# Tuning a minibinder against a poppy dynein light chain

## The target and its site

The target was a dynein light chain from Papaver, the poppy genus, although the sequence used may be only one domain of the protein. Its site combined a largely nonpolar helix face, an adjacent β-strand and nearby loops.

Target sequence: MDKTATDTTTAAKATKIKRTSSSEVMKLATLAVELNITVRSSNMHVTMQEKAFIFTRKLLTVNKSNTKNTKPTPTQIALAIKKEFDASYGPAWHCIVGKSFGSFVTHSPGGFLYFSIDNLYLLLFKTEVQPVIQ

Starting minibinder, 73 residues: MRERLTIRRITREEALDFLRENDLEEIEVVLGDGEPQVFGSVEDDEGTLTIALAVRLPGSDEIHYALIEIVPE

All structures were computed, as was every verdict on whether an edit strengthened, weakened or preserved binding; nothing was measured.

In the starting model, the binder's first strand paired with the target's strand, making backbone hydrogen bonds from Leu5 to target Ser42 and from Ile7 to target Val39. Its other strands covered the target helix from Val25 to Val33. Each variant was made from the best design so far, the incumbent, and compared with it. Edits always refer to the binder.

## The margins of the interface

The first variant changed glutamate 3 to aspartate and glutamate 43 to aspartate. It was predicted to perform on a par with the incumbent. Position 3, in the first strand, kept its hydrogen bond to target Asn43, a backbone interaction that a shorter side chain can equally support. Position 43, in the second strand, had no lasting contact in either form. The binder settled differently, bringing Pro36 against target Met26 and Ser41 against target Thr15, but the starting design stayed in place.

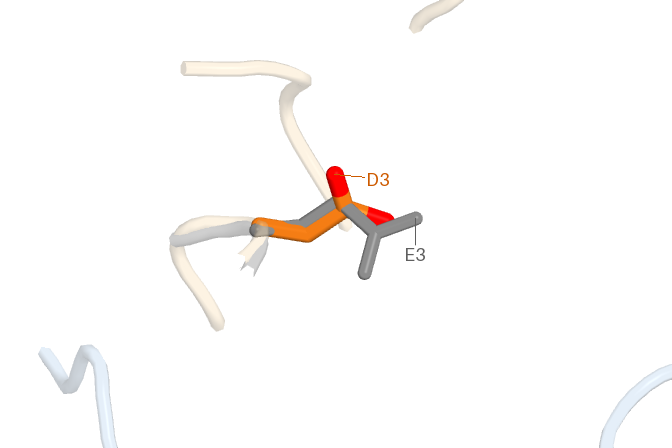
Glutamate 3 to aspartate, with the old binder overlaid on the new pose and no target residue near enough to draw; close-ups show old side chains in gray, new ones in orange and target residues in blue. In every panel, a dashed line is a polar contact in that particular model; the discussion ignores those that don't recur across predictions.

With glutamate 43 to arginine and leucine 49 to phenylalanine, the binder likely ranked alongside the incumbent. The charge reversal at 43 created no contact. In the third strand, Leu49 had not engaged the target, and the larger aromatic ring only grazed target Thr20 and Ser21.

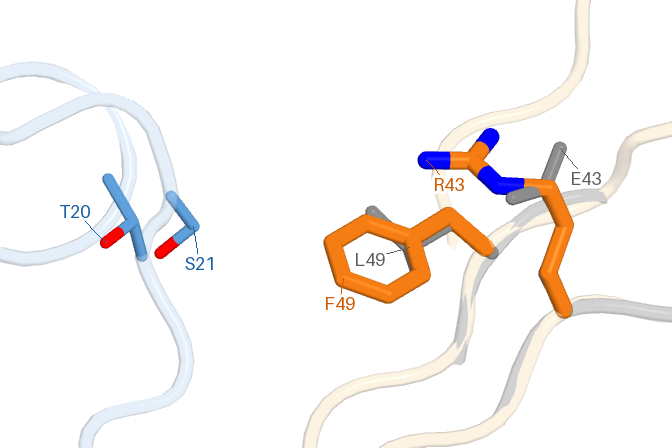
Leucine 49 to phenylalanine and glutamate 43 to arginine, with target Thr20 and Ser21 and the old binder overlaid on the new pose.

Methionine 1 to serine, together with leucine 49 to arginine, gave a predicted improvement. Position 1 stayed clear of the target. As the binder repositioned, Arg49 lay against target Arg19, despite their like charges, and hydrogen-bonded to the backbone of target Thr20. Arginine's length and hydrogen-bond donors suit an exposed loop backbone, but neither edit was tested alone, so neither could claim the gain. Both were carried forward in the new incumbent.

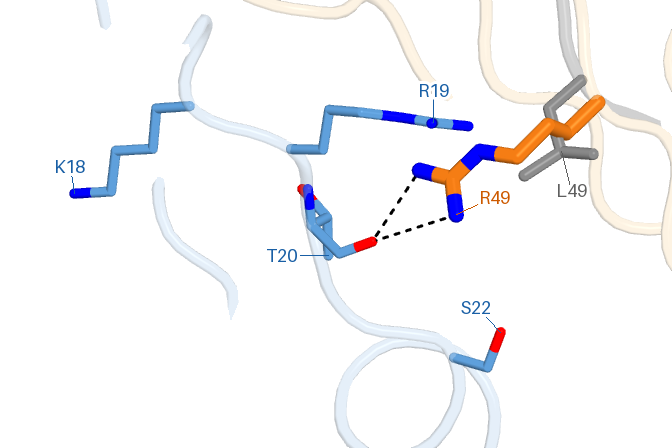
Leucine 49 to arginine, with target Lys18, Arg19, Thr20 and Ser22.

## The sheet and its pairing strand

Leucine 5 to aspartate with isoleucine 68 to leucine presumably made the binder far inferior to the incumbent. Asp5 kept the backbone pairing with target Ser42, while Leu68, in the fourth strand, still touched target Ala29 but no longer Val25. In the altered pose, binder Arg2 and Glu3 lost their backbone hydrogen bonds to target Asn43, and Arg4 leaned on target Ser41, Ser42 and Phe112. This variant could not apportion the loss between its edits.

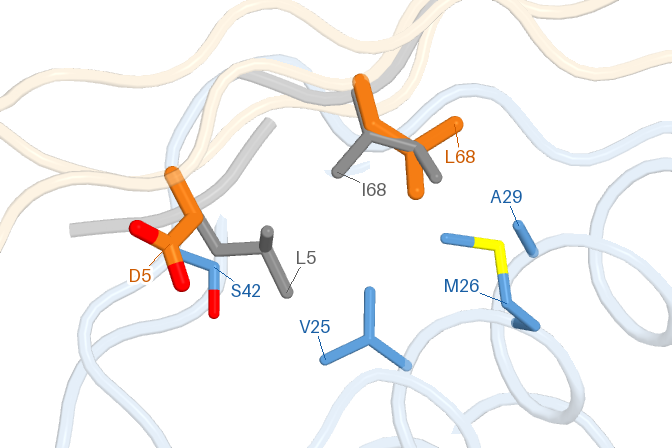
Leucine 5 to aspartate and isoleucine 68 to leucine, with target Val25, Met26, Ala29 and Ser42 and the old binder overlaid on the new pose.

The binder bearing valine 55 to alanine was expected to stick far less well than the incumbent. Val55, in the third strand, had rested on target Thr30, which alanine hardly reached. The binder moved, losing the contacts of Glu3 with target Asn43 and Ile68 with target Val25, while Ile27 met target Ala12 and Lys13. Valine's bulk probably helped seat the sheet on the helix.

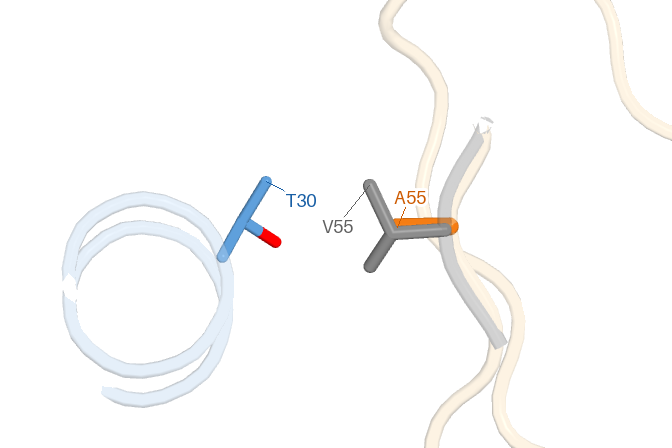
Valine 55 to alanine, with target Thr30 and the old binder overlaid on the new pose.

On its own, leucine 5 to aspartate was predicted to perform far worse than the incumbent. Pairing with target Ser42 again survived, and the same rearrangement of binder Arg2, Glu3 and Arg4 followed. Binder Thr6 also left target Arg40. This edit was therefore enough to cause a large loss without the one at 68. A likely reason is that aspartate, charged and poorly suited to strands, could not replace leucine beside a nonpolar patch.

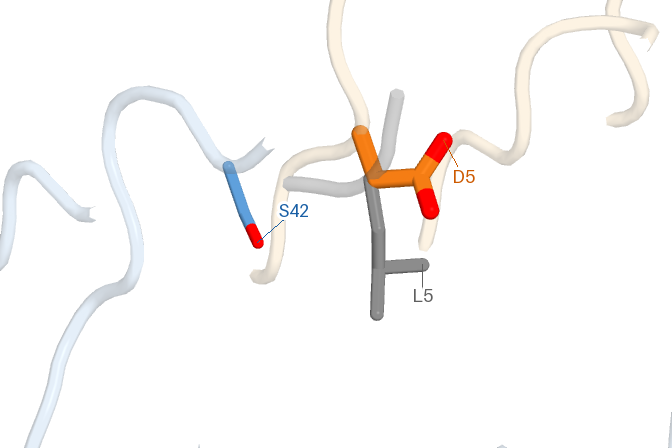
Leucine 5 to aspartate, with target Ser42 and the old binder overlaid on the new pose.

With arginine 49 to glutamine, the binder likely ranked level with the incumbent. The pose changed, and glutamine kept neither the contact with target Arg19 nor the hydrogen bond to target Thr20. Those interactions thus appeared dispensable, a warning against crediting a gain to the most visible new contact. Arg49 was retained.

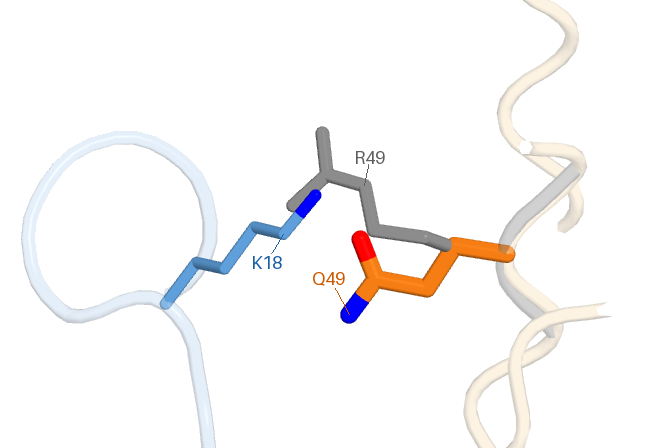
Arginine 49 to glutamine, with target Lys18 and the old binder overlaid on the new pose.

## Along the first strand

Arginine 9 to glutamate was a predicted improvement. In the incumbent, Arg9 had only skimmed target Ala32, Val33 and Asn36. Glutamate brushed just Val33, and binder Thr6 lost its contact with target Arg40. The contacts did not explain the gain, although a negative charge might suit this lysine-rich target at longer range. Glu9 joined Ser1 and Arg49 in the new incumbent.

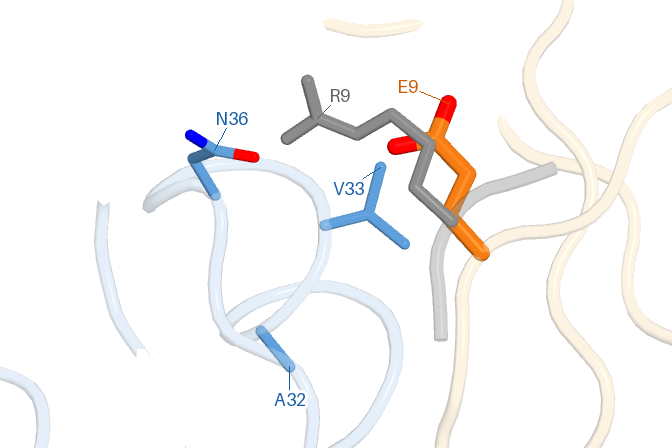
Arginine 9 to glutamate, with target Ala32, Val33 and Asn36.

Arginine 4 to isoleucine presumably left binding on par with the incumbent. A hydrogen bond to target Ser41 gave way to packing against target Asn43, and binder Glu3 came up against target Arg19. Isoleucine favors strands, which may have offset the lost polar contact.

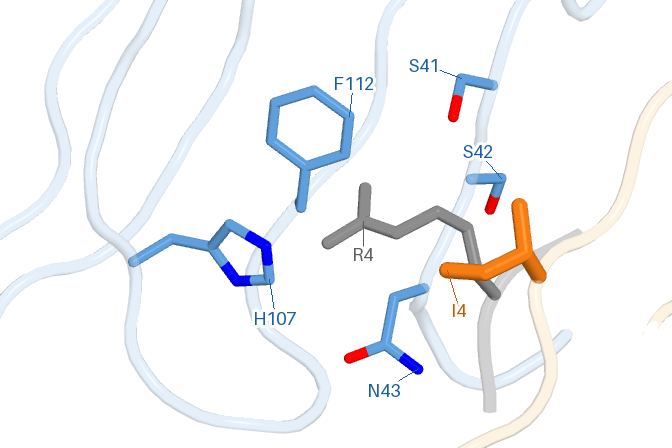
Arginine 4 to isoleucine, with target Ser41, Ser42, Asn43, His107 and Phe112.

A variant combining arginine 4 to isoleucine with valine 55 to isoleucine was expected to stick as well as the incumbent. Ile4 gave up the hydrogen bond and only grazed target Ser41, Ser42 and Asn43. In an adjusted pose, Ile55 kept target Thr30 and reached Val33, which binder Glu9 also pressed against. Unlike alanine, isoleucine preserved the branched bulk at 55, though its extra reach brought no evident benefit.

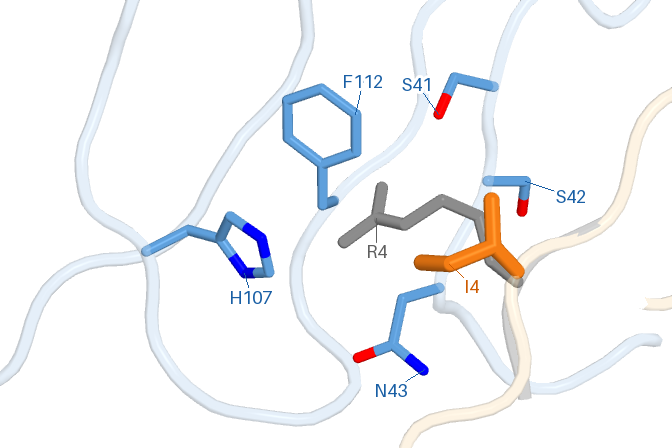
Arginine 4 to isoleucine, with target Ser41, Ser42, Asn43, His107 and Phe112.

## Around the target helix

Histidine 64 to arginine was predicted to perform much like the incumbent. Both side chains lay against target Val33 from the fourth strand, suggesting that arginine's hydrocarbon stem could stand in for the ring.

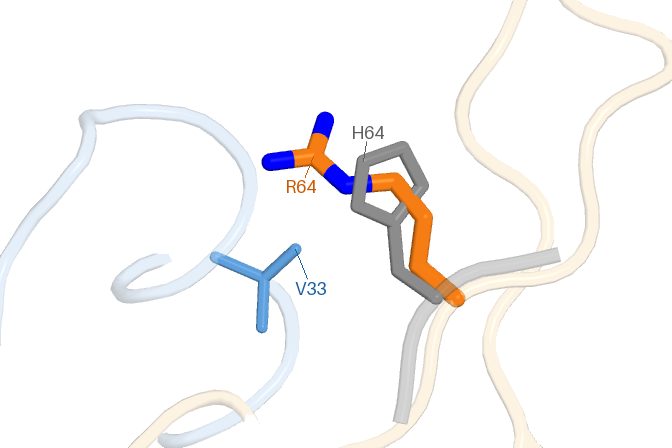
Histidine 64 to arginine, with target Val33.

With leucine 5 to isoleucine and histidine 64 to arginine, the binder likely ranked alongside the incumbent. Ile5 maintained the pairing with target Ser42 and added a further backbone hydrogen bond to that residue. Arg64 stayed on target Val33, and binder Glu3 gained contact with target Arg19.

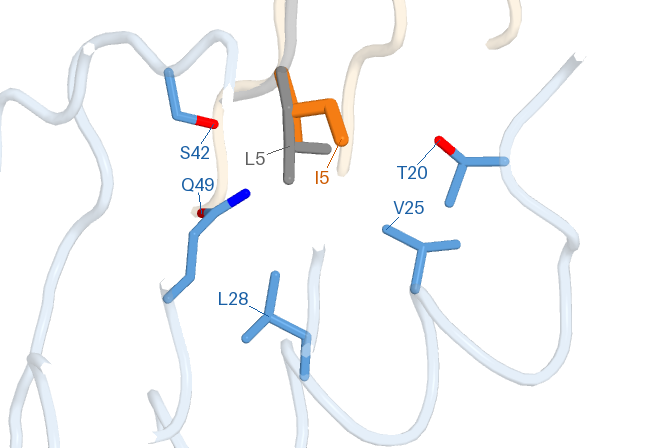
Leucine 5 to isoleucine, with target Thr20, Val25, Leu28, Ser42 and Gln49.

Leucine 5 to isoleucine alone was a large predicted setback. Where leucine had paired with target Ser42, the variant could not be placed reliably on the target at all. Isoleucine branches closer to the backbone and may fit less dependably here, but the contacts did not explain why it had been tolerated alongside Arg64.

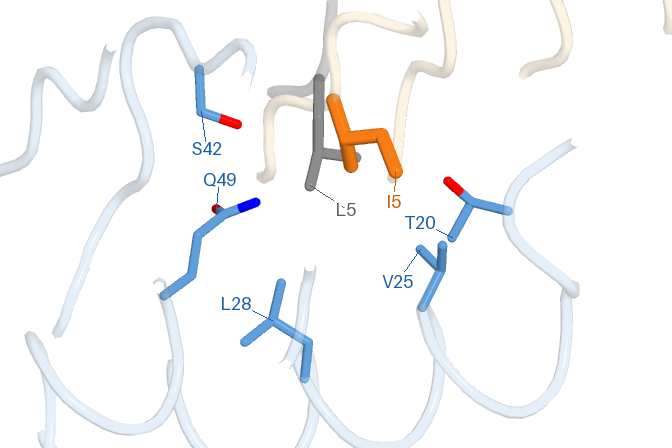
Leucine 5 to isoleucine, overlaid on the earlier design's pose, with target Thr20, Val25, Leu28, Ser42 and Gln49.

Leucine 57 to alanine presumably kept the binder on par with the incumbent. This loop position lost its contacts with target Val33 and Glu34, while binder Val55 picked up Val33. That neighbor may have compensated.

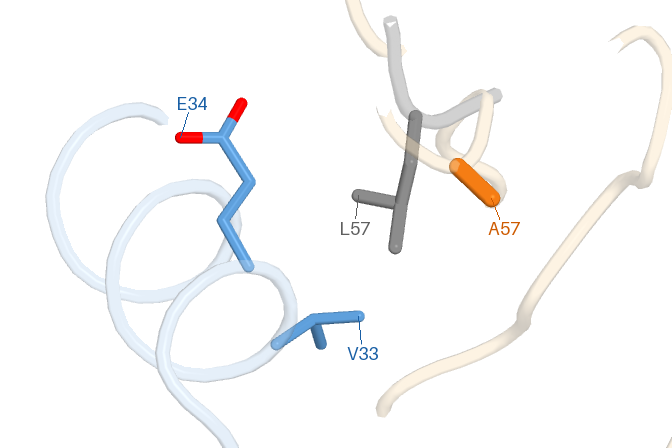
Leucine 57 to alanine, with target Val33 and Glu34.

The binder bearing isoleucine 70 to tyrosine was expected to stick far less well than the incumbent. Ile70, in the fourth strand, had sat against target Val25, and with tyrosine no trustworthy bound arrangement emerged. The large ring and its hydroxyl were probably too much for a spot that suited a compact aliphatic group.

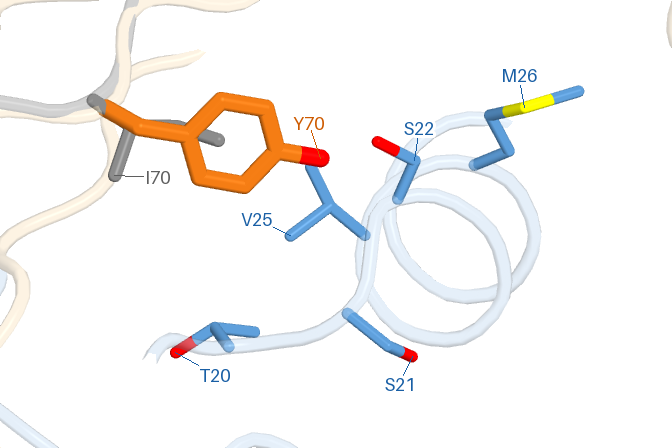
Isoleucine 70 to tyrosine, overlaid on the earlier design's pose, with target Thr20, Ser21, Ser22, Val25 and Met26.

Proline 58 to lysine was predicted to perform worse than the incumbent. Proline had lightly touched target Glu34, and lysine formed no salt bridge there, nor any other lasting contact. So slight a contact hardly explained the drop; proline may instead have helped hold the loop's shape.

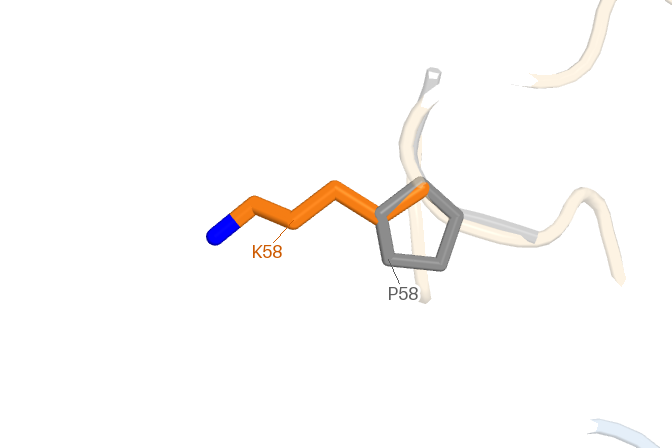
Proline 58 to lysine, with the old binder overlaid on the new pose and no target residue near enough to draw.

## The first strand and outlying positions

With arginine 4 to isoleucine and glutamate 21 to aspartate, the binder likely ranked even with the incumbent. Ile4 again traded the hydrogen bond to target Ser41 for contact with target Asn43, and binder Glu9 settled against target Val33. Position 21, in the binder's helix, engaged the target in neither form.

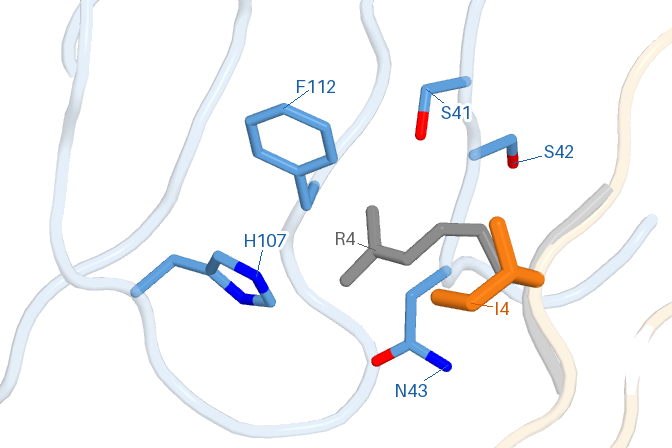
Arginine 4 to isoleucine, with target Ser41, Ser42, Asn43, His107 and Phe112.

Leucine 5 to isoleucine with proline 36 to histidine was a large predicted setback. The binder docked differently: Ile5 abandoned target Ser42 for Glu34, and loop position 36 moved from target Met26 to Ala29 and Val39. Binder Leu53 gained target Ala29, but Glu3 lost its hydrogen bonds to target Thr20, and Glu43 lost the salt bridge to target Arg19 present in the incumbent. Since Ile5 alone had also fared badly, the histidine's share was unclear.

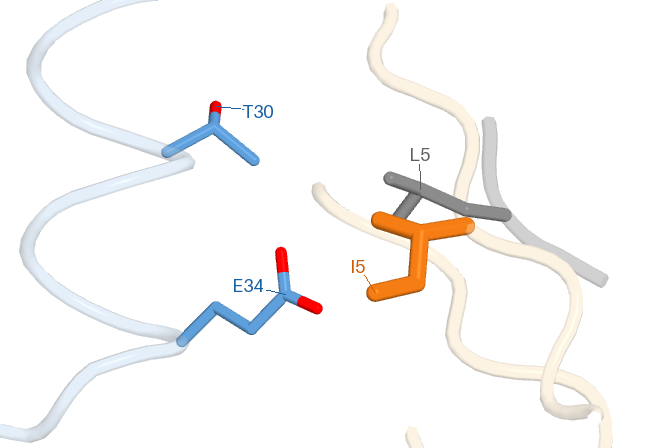
Leucine 5 to isoleucine, with target Thr30 and Glu34 and the old binder overlaid on the new pose.

Arginine 4 to isoleucine with glutamate 46 to glutamine presumably made no real difference to binding relative to the incumbent. Ile4 once more lay against target Asn43 in place of the hydrogen bond to target Ser41. Loop position 46 made no persistent contact, charged or neutral.

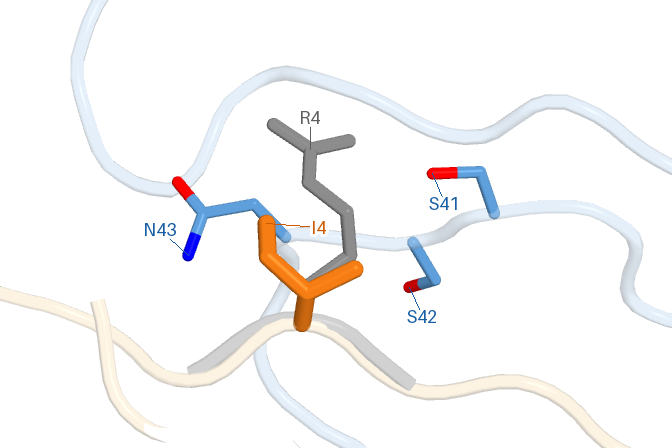
Arginine 4 to isoleucine, with target Ser41, Ser42 and Asn43 and the old binder overlaid on the new pose.

## What this target wants from a binder

The best design carried methionine 1 to serine, arginine 9 to glutamate and leucine 49 to arginine. It was predicted to bind far better than the start, with a confidently modelled interface.

Final sequence: SRERLTIREITREEALDFLRENDLEEIEVVLGDGEPQVFGSVEDDEGTRTIALAVRLPGSDEIHYALIEIVPE

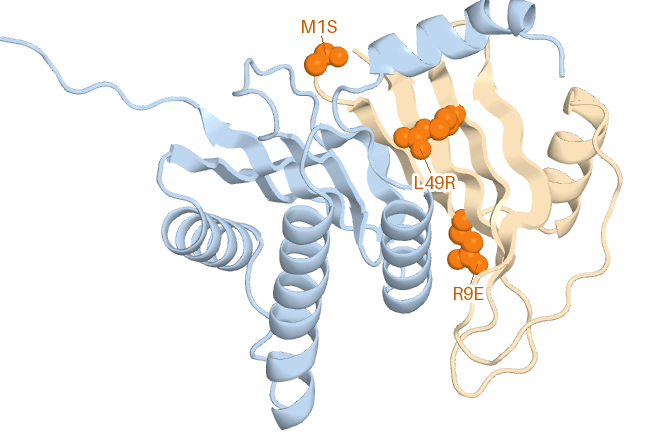
The final complex, with the target in pale blue, the binder in pale orange and side chains that differ from the start as orange spheres.

The predictions favored a binder that paired its first strand with target Val39 and Ser42 and laid aliphatic side chains across the helix. Leucine was the dependable choice at binder position 5. Position 55 needed branched bulk, valine or isoleucine, over target Thr30, and isoleucine suited position 70 beside target Val25. Binder Ile7, Val38, Leu53 and Ile68 completed this nonpolar surface, though none was edited alone.

At the rim, the models preferred glutamate to arginine at 9 and proline to lysine at 58. They accepted arginine or isoleucine at 4, arginine or glutamine at 49, leucine or alanine at 57, and histidine or arginine at 64. Binder Glu3 and Glu43 made polar contacts with target Thr20 and Arg19, respectively, but their value in that arrangement was untested.

Above all, the predictions argued against aspartate at 5, alanine at 55 and tyrosine at 70, and marked isoleucine at 5 as risky.